The target is an ABM domain-containing protein from Hyphomicrobiales.

Target sequence: MAIEEFFSIIDYIVDGPQTQEAVISAFADIQRQWVAPYPGYLSAQFLASADGTRVKCIVRWASEADFAHFEDVSDTKGRSEAIQQALRGLSCTAERRSFKLVRVVDPQTGPGAYQPDEACGLPRGNGRATS

Starting antibody Fv, numbered sequentially along each chain: VH: QVQLQESGPGLVAPSQSLSITCTVSGFSSDYYMDNWVRQPPGKGLEWLGMIYSMGSAYYNSALKSRLSISKDNSKSQVFLKMNSLHTDDTARYYCARYVDEYEQYWGQGTTVTVSS VL: DIVLTQSPASLSASVGETVTITCRASGNINDKLAWYQQKQGKSPQLLVYYGDYLADGVPSRFSGSGSGTQYSLKINSLQPDDFGSYYCQHRQKNGTFGGGTKLEIK

All structures here are computed, and each effect on binding is a judgment drawn from a predicted interface, not a measurement.

## Round 1: heavy-chain M54T

Heavy-chain Met54, in CDR-H2, lies against the target's strand residues Phe6, Ser98 and Phe99 and its helical Glu64, to which it also makes a backbone hydrogen bond. The change M54T is strongly disfavored by the calculation, and the starting design remains the working design.

The variant has no reliable docked structure. Threonine is short and polar, so it probably cannot reach and cover the aromatic rings as methionine does.

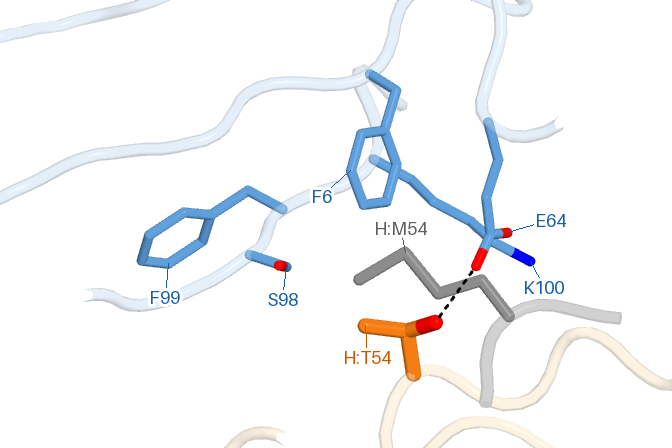
Heavy-chain M54T beside target Phe6, Glu64, Ser98, Phe99 and Lys100, with the old side chain in gray, the new one in orange and target residues in blue. Each close-up shows one of several predicted models, with close polar atoms joined by dashes; the discussion ignores those that don't recur across predictions.

## Round 2: heavy-chain Y52F

Heavy-chain Tyr52, also in CDR-H2, rests on the target helix at Glu64 and Ala68. Y52F, which removes only its hydroxyl, is predicted to impair binding and is dropped.

The model cannot place this variant with confidence. The hydroxyl may suit the acidic surroundings, but the starting contacts show no hydrogen bond from it and do not explain the loss.

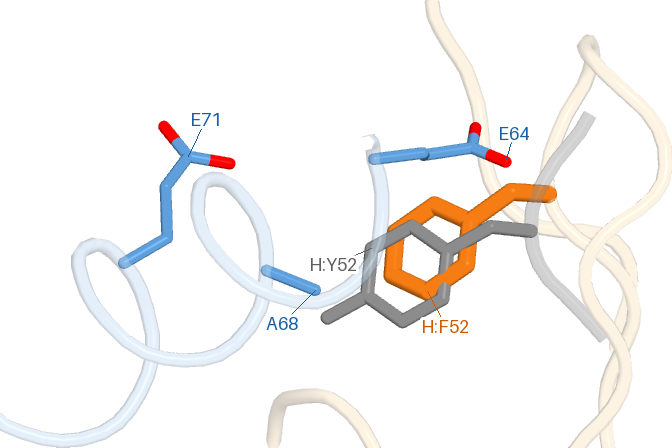
Heavy-chain Y52F with target Glu64, Ala68 and Glu71.

## Round 3: heavy-chain M54H and S56Y

M54H replaces the methionine next to target Phe6 and Phe99. S56Y replaces a CDR-H2 serine that sits against target Glu64 and hydrogen-bonds to it through both side chain and backbone. The pair comes out far behind in the prediction, and neither change is kept.

No dependable pose emerges. Histidine brings a polar ring to a largely nonpolar patch, while tyrosine may be too bulky to preserve the serine's bonds. Either or both could be responsible.

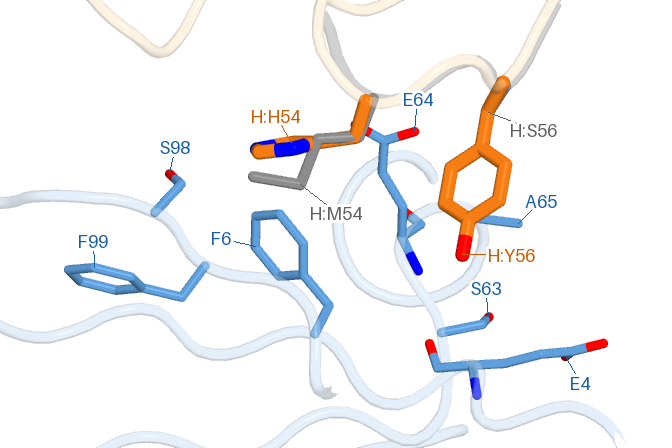
Heavy-chain M54H and S56Y, laid onto the earlier design's pose, with target Glu4, Phe6, Ser63, Glu64, Ala65, Ser98 and Phe99.

## Round 4: heavy-chain M54G

M54G removes the side chain that touches target Phe6, Glu64, Ser98 and Phe99. The modelled interaction gets much weaker, so methionine stays.

The binder's placement is again uncertain. Glycine could still offer a backbone hydrogen bond to Glu64, which suggests that the missing nonpolar bulk, and perhaps added loop flexibility, accounts for the loss.

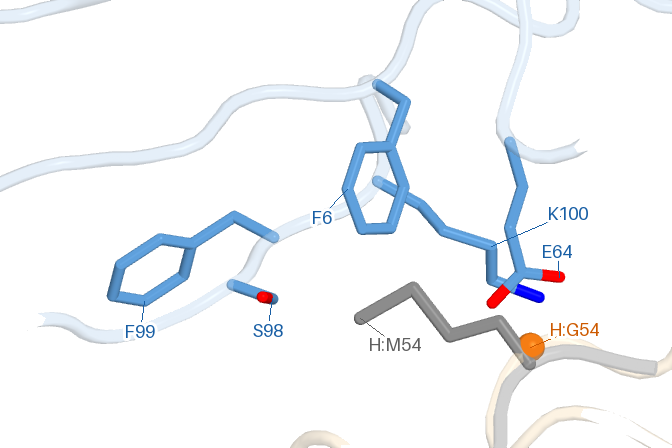
Heavy-chain M54G with target Phe6, Glu64, Ser98, Phe99 and Lys100.

## Round 5: heavy-chain M54L and light-chain K93T

Heavy-chain M54L puts leucine at the patch around target Phe6 and Phe99. Light-chain K93T replaces a CDR-L3 lysine that leans on the target's helical Asp72. Together they are predicted to improve binding, and both enter the working design.

Heavy-chain Leu54 touches target Phe6, Glu64, Phe99 and Lys100 and retains the backbone bond to Glu64. Light-chain Thr93 hydrogen-bonds to Asp72 through its side chain and backbone. Elsewhere, heavy-chain Tyr31 leaves target Phe6 and Ser98, both it and heavy-chain Tyr52 gain hydrogen bonds to target Glu71, and light-chain Tyr53 gains one to target Glu81.

Leucine plausibly supplies the nonpolar bulk that threonine and glycine lack at position 54, while the hydroxyl at position 93 suits a carboxylate. The gain cannot be assigned to either change alone.

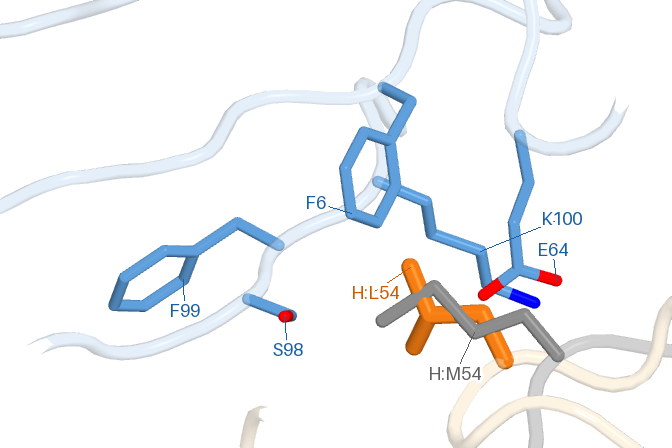
Heavy-chain M54L with target Phe6, Glu64, Ser98, Phe99 and Lys100.

## Round 6: heavy-chain Y52S

Heavy-chain Tyr52 now spans target Glu64, Phe67 and Ala68 and hydrogen-bonds to Glu71. Y52S is predicted to be deleterious and is not adopted.

Serine hydrogen-bonds to Glu64 but gives up the ring's other contacts, and heavy-chain Leu54 loses its backbone bond to Glu64. Heavy-chain Tyr31 shifts from target Glu71 and Arg96 toward Phe6, Glu64 and Ser98. Given the Y52F result as well, this site seems to need both the ring and its hydroxyl.

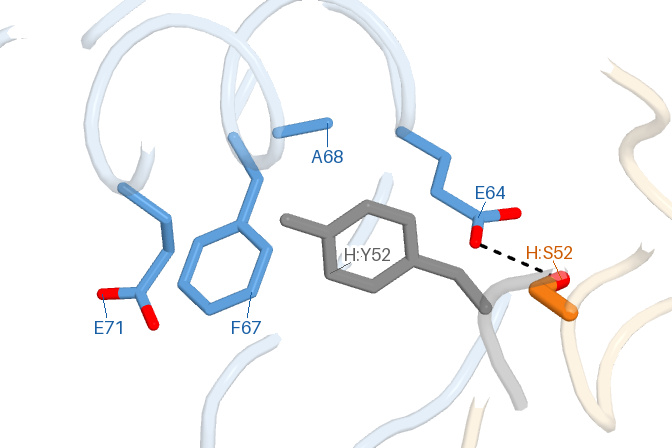
Heavy-chain Y52S with target Glu64, Phe67, Ala68 and Glu71.

## Round 7: heavy-chain M33K

Heavy-chain Met33, in CDR-H1, only grazes the target's helical Glu71. M33K is favored by the calculation and joins the working design.

Lysine forms a salt bridge with Glu71, and light-chain Tyr50 gains a backbone hydrogen bond with target Lys77. The likely benefit is that a side chain of similar length now ends in a positive charge beside a carboxylate.

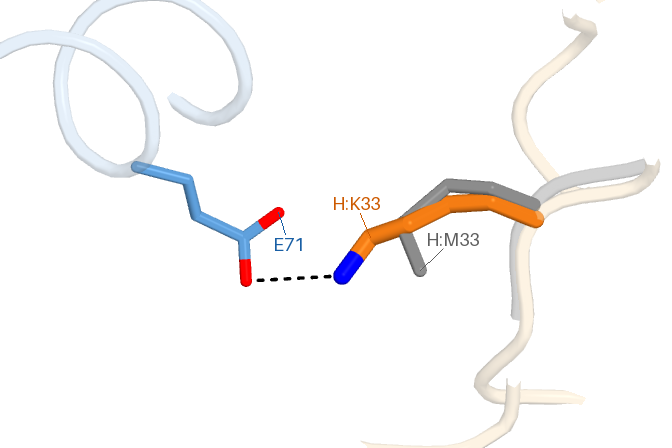
Heavy-chain M33K with target Glu71.

## Round 8: heavy-chain S53P

Heavy-chain Ser53, in CDR-H2, makes only glancing contact with target Glu64 and Ser98. With S53P the modelled interaction gets stronger, and the change is carried forward.

Proline settles against Ser98 on the target strand. Its ring also restricts the backbone, which may steady the loop that presents heavy-chain Tyr52 and Leu54.

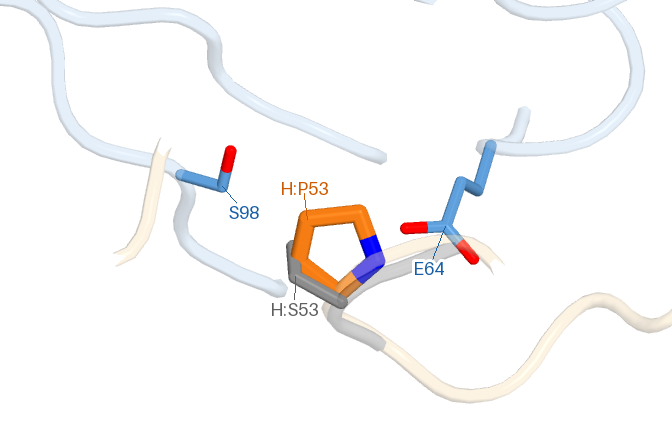
Heavy-chain S53P with target Glu64 and Ser98.

## Round 9: heavy-chain Y52S beside Pro53

Y52S is now made in the design carrying heavy-chain Lys33 and Pro53, where Tyr52 covers target Glu64, Phe67, Ala68 and Glu71 and hydrogen-bonds to Glu71. The variant falls far behind in the prediction, and tyrosine is retained.

Serine again bonds only to Glu64. Heavy-chain Leu54 picks up target Ser98 but loses its backbone bond to Glu64, and heavy-chain Asp30 loses its hold on Ser98. The tyrosine appears to help position its neighbors as well as cover the helix.

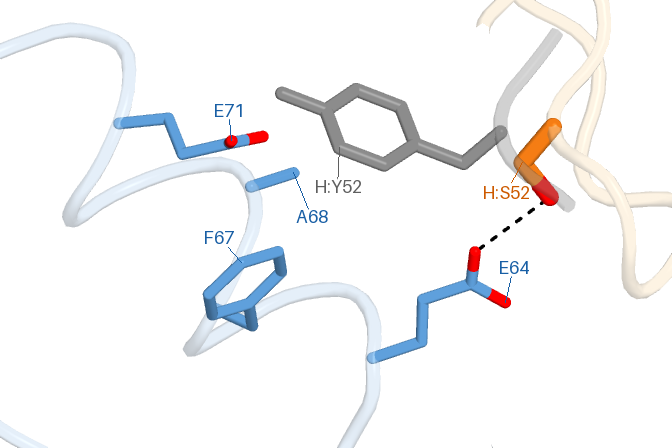
Heavy-chain Y52S with target Glu64, Phe67, Ala68 and Glu71.

## Round 10: heavy-chain D30T

Heavy-chain Asp30, in CDR-H1, lies against the target's strand residues Arg97 and Ser98 and hydrogen-bonds to the Ser98 backbone. D30T is predicted to be neutral, leaving the working design as it is.

Threonine merely brushes target Arg96, Arg97 and Ser98, while heavy-chain Asp100 gains a salt bridge with Arg96. That bridge may offset the loss, or the original contacts may contribute little.

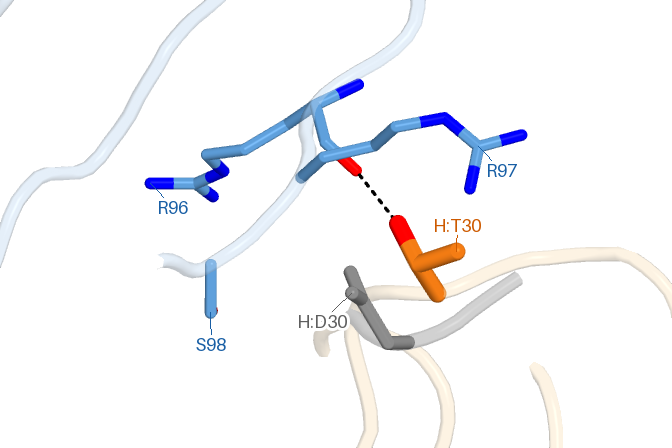
Heavy-chain D30T with target Arg96, Arg97 and Ser98.

## Round 11: heavy-chain Y52S and S56L

Y52S removes the ring lying along the target helix from Glu64 to Glu71, and S56L replaces the serine hydrogen-bonded to Glu64. The calculation strongly disfavors the combination, which is set aside.

Ser52 bonds to Glu64, whereas Leu56 touches target Glu64 and Ala65 without hydrogen bonding. Heavy-chain Asp30 and Leu54 rearrange as in round 9. Because Y52S alone already causes a large predicted loss, the effect of leucine is unclear.

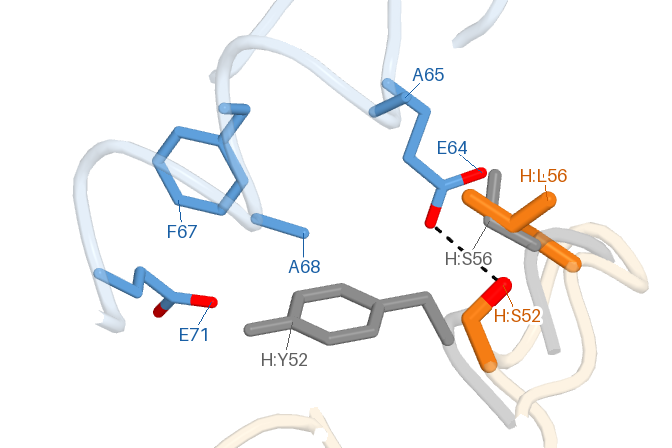
Heavy-chain Y52S and S56L with target Glu64, Ala65, Phe67, Ala68 and Glu71.

## Round 12: heavy-chain Y31N and Y52S

Heavy-chain Tyr31, in CDR-H1, now rests on target Arg96 and hydrogen-bonds to it. Y31N is combined with Y52S, which takes the ring off the target helix. The pair is predicted to impair binding and is discarded.

Asn31 preserves the hydrogen bond to Arg96, and Ser52 bonds to Glu64. Heavy-chain Leu54 and Gly55 both lose their backbone bonds to Glu64. The loss probably stems from Y52S, though the contacts do not explain why it is milder than in round 9.

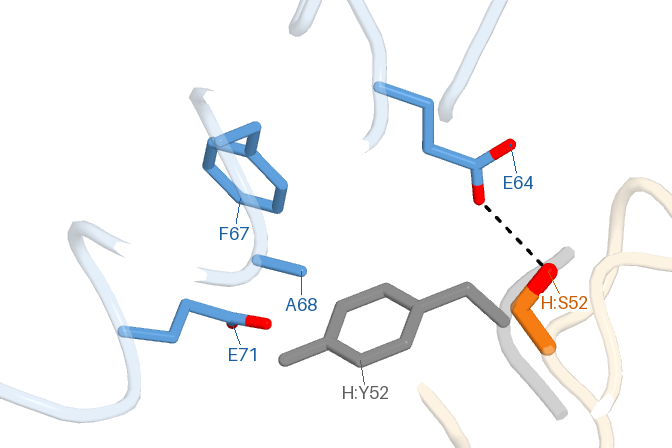
Heavy-chain Y52S with target Glu64, Phe67, Ala68 and Glu71.

## Round 13: light-chain D31S and T93Y

Light-chain Asp31, in CDR-L1, touches the target's helical Lys77, and light-chain Thr93 hydrogen-bonds to target Asp72. D31S with T93Y comes out about level in the prediction, and neither is taken up.

Ser31 has only slight contact with Lys77. Tyr93 loses the side-chain bond to Asp72 but keeps the backbone one and extends to target Ala68. The added surface may balance the lost contacts, although the two changes cannot be separated.

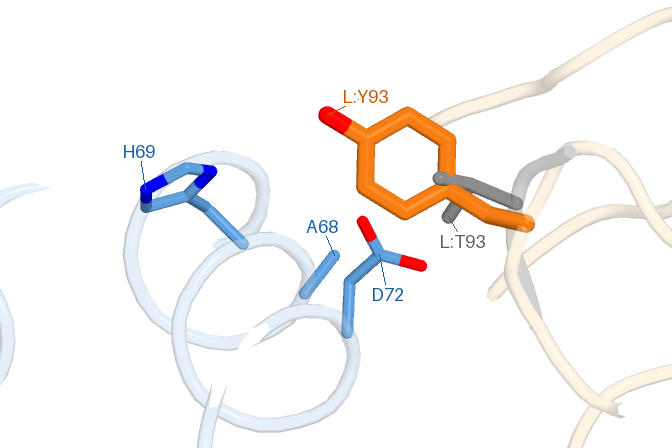
Light-chain T93Y with target Ala68, His69 and Asp72.

## Round 14: heavy-chain Y52S and light-chain T93I

Heavy-chain Y52S removes the tyrosine bonded to target Glu71, while light-chain T93I removes the hydroxyl bonded to target Asp72. The modelled interaction becomes much weaker, and the working design stands.

Light-chain Ile93 touches target Ala68 and Asp72 and keeps the backbone bond. Heavy-chain Ser52 bonds to Glu64, with the same disturbance of heavy-chain Asp30 and Leu54 as in round 9. Y52S is enough to account for the result, so little can be inferred about isoleucine.

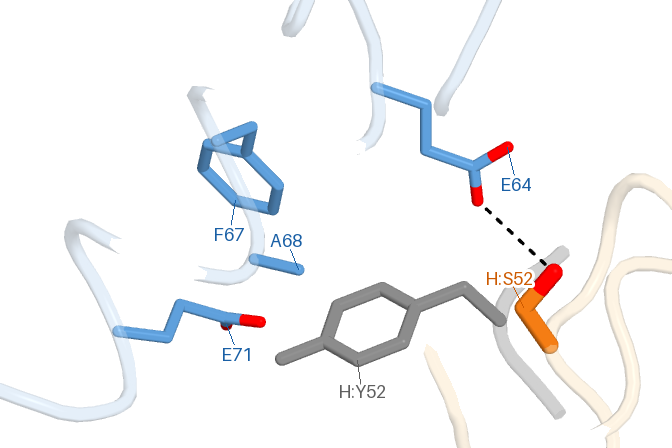
Heavy-chain Y52S with target Glu64, Phe67, Ala68 and Glu71.

## Round 15: heavy-chain D30F

D30F puts an aromatic ring in place of the aspartate that contacts target Arg97 and the Ser98 backbone. The calculation finds essentially no difference, so aspartate remains.

Phenylalanine lies against target Glu95 and Arg97 but makes no bond to Ser98, and heavy-chain Tyr31 loses its hydrogen bond to target Arg96. With both threonine and phenylalanine tolerated, position 30 appears permissive.

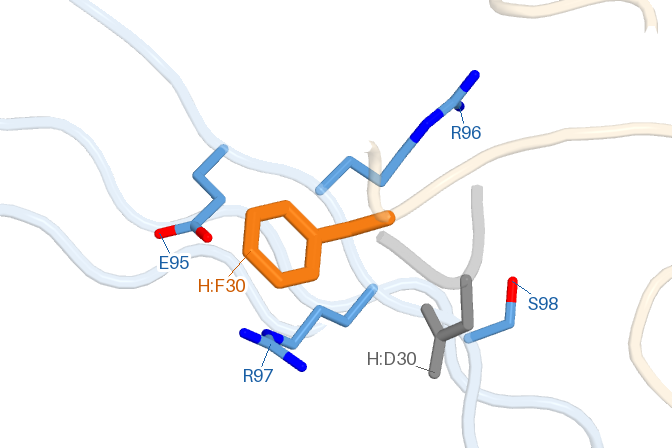
Heavy-chain D30F with target Glu95, Arg96, Arg97 and Ser98.

## Round 16: heavy-chain K33D and G55R

K33D reverses the charge of the lysine paired with target Glu71. G55R adds a long, basic side chain to a CDR-H2 glycine whose backbone bonds to target Glu64. The pair is predicted to be highly deleterious and is not carried forward.

Asp33 places a negative charge near Glu71. Arg55 keeps the backbone bond but gains no salt bridge, and heavy-chain Asp30 loses contact with target Arg97 and Ser98. Replacing attraction with repulsion is a likely cause, consistent with round 7, but arginine may contribute too.

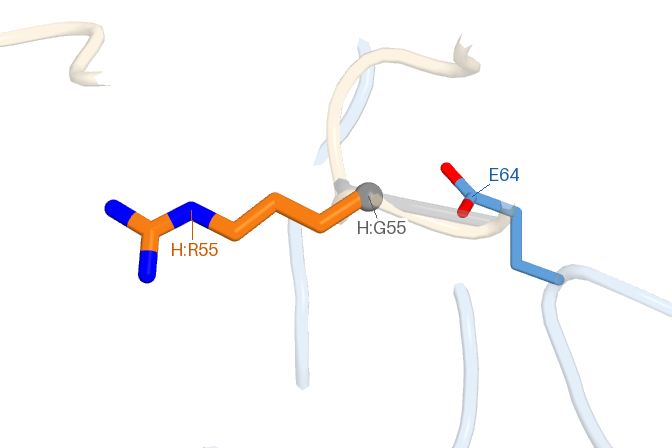
Heavy-chain G55R with target Glu64.

## Round 17: heavy-chain Y31N and light-chain Q92G

Heavy-chain Y31N shortens the residue that contacts and bonds to target Arg96. Light-chain Q92G removes a CDR-L3 side chain resting on target Glu71 and Asp72. Predicted binding is about unchanged, and the working design is kept.

Heavy-chain Asn31 maintains both kinds of contact with Arg96, while light-chain Gly92 just skims Asp72. Heavy-chain Lys33 also comes close to the like charge of Arg96. Neither the tyrosine ring nor the glutamine side chain seems essential, although opposing effects could cancel.

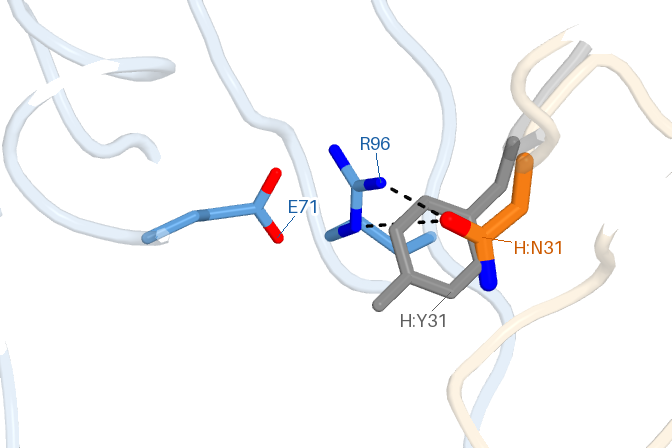
Heavy-chain Y31N with target Glu71 and Arg96.

## What the target asks of a binder

The best design is the one reached in round 8, carrying heavy-chain M33K, S53P and M54L and light-chain K93T. It comes out far ahead of the start in the prediction, with a confidently modelled interface.

Final sequence: VH: QVQLQESGPGLVAPSQSLSITCTVSGFSSDYYKDNWVRQPPGKGLEWLGMIYPLGSAYYNSALKSRLSISKDNSKSQVFLKMNSLHTDDTARYYCARYVDEYEQYWGQGTTVTVSS VL: DIVLTQSPASLSASVGETVTITCRASGNINDKLAWYQQKQGKSPQLLVYYGDYLADGVPSRFSGSGSGTQYSLKINSLQPDDFGSYYCQHRQTNGTFGGGTKLEIK

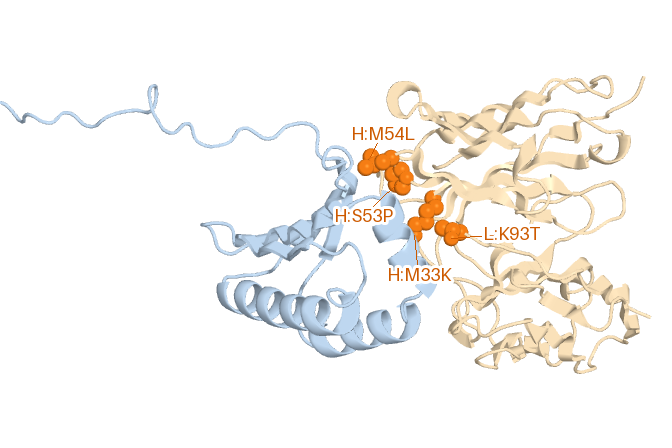
The whole final complex, with the target in pale blue, the binder in pale orange and side chains that differ from the start as orange spheres.

The predictions favor an interface centered on CDR-H2. Heavy-chain position 54 needs a sizeable nonpolar side chain, such as leucine or methionine, against target Phe6 and Phe99. Position 52 needs tyrosine, with its ring along the target helix and its hydroxyl at Glu71. Proline is preferred to serine at 53, and lysine at 33 supplies a countercharge for Glu71. Heavy-chain residues 54 to 56 hold target Glu64 through backbone hydrogen bonds and the Ser56 hydroxyl.

In the model, the light chain covers the adjoining surface. Its Thr93 bonds to target Asp72, Lys32 to Glu71, Ser74 and Thr76, and Tyr53 to Glu81, while Asp52 pairs with Lys77. Of these, only position 93 is varied, and never alone. Heavy-chain position 30 is predicted to be tolerant, as are heavy-chain 31 and light-chain 31, 92 and 93, on the weaker evidence of paired changes.

The calculations argue against small or polar residues at heavy-chain 54, against removing the ring or hydroxyl of heavy-chain Tyr52, and probably against a negative charge facing target Glu71.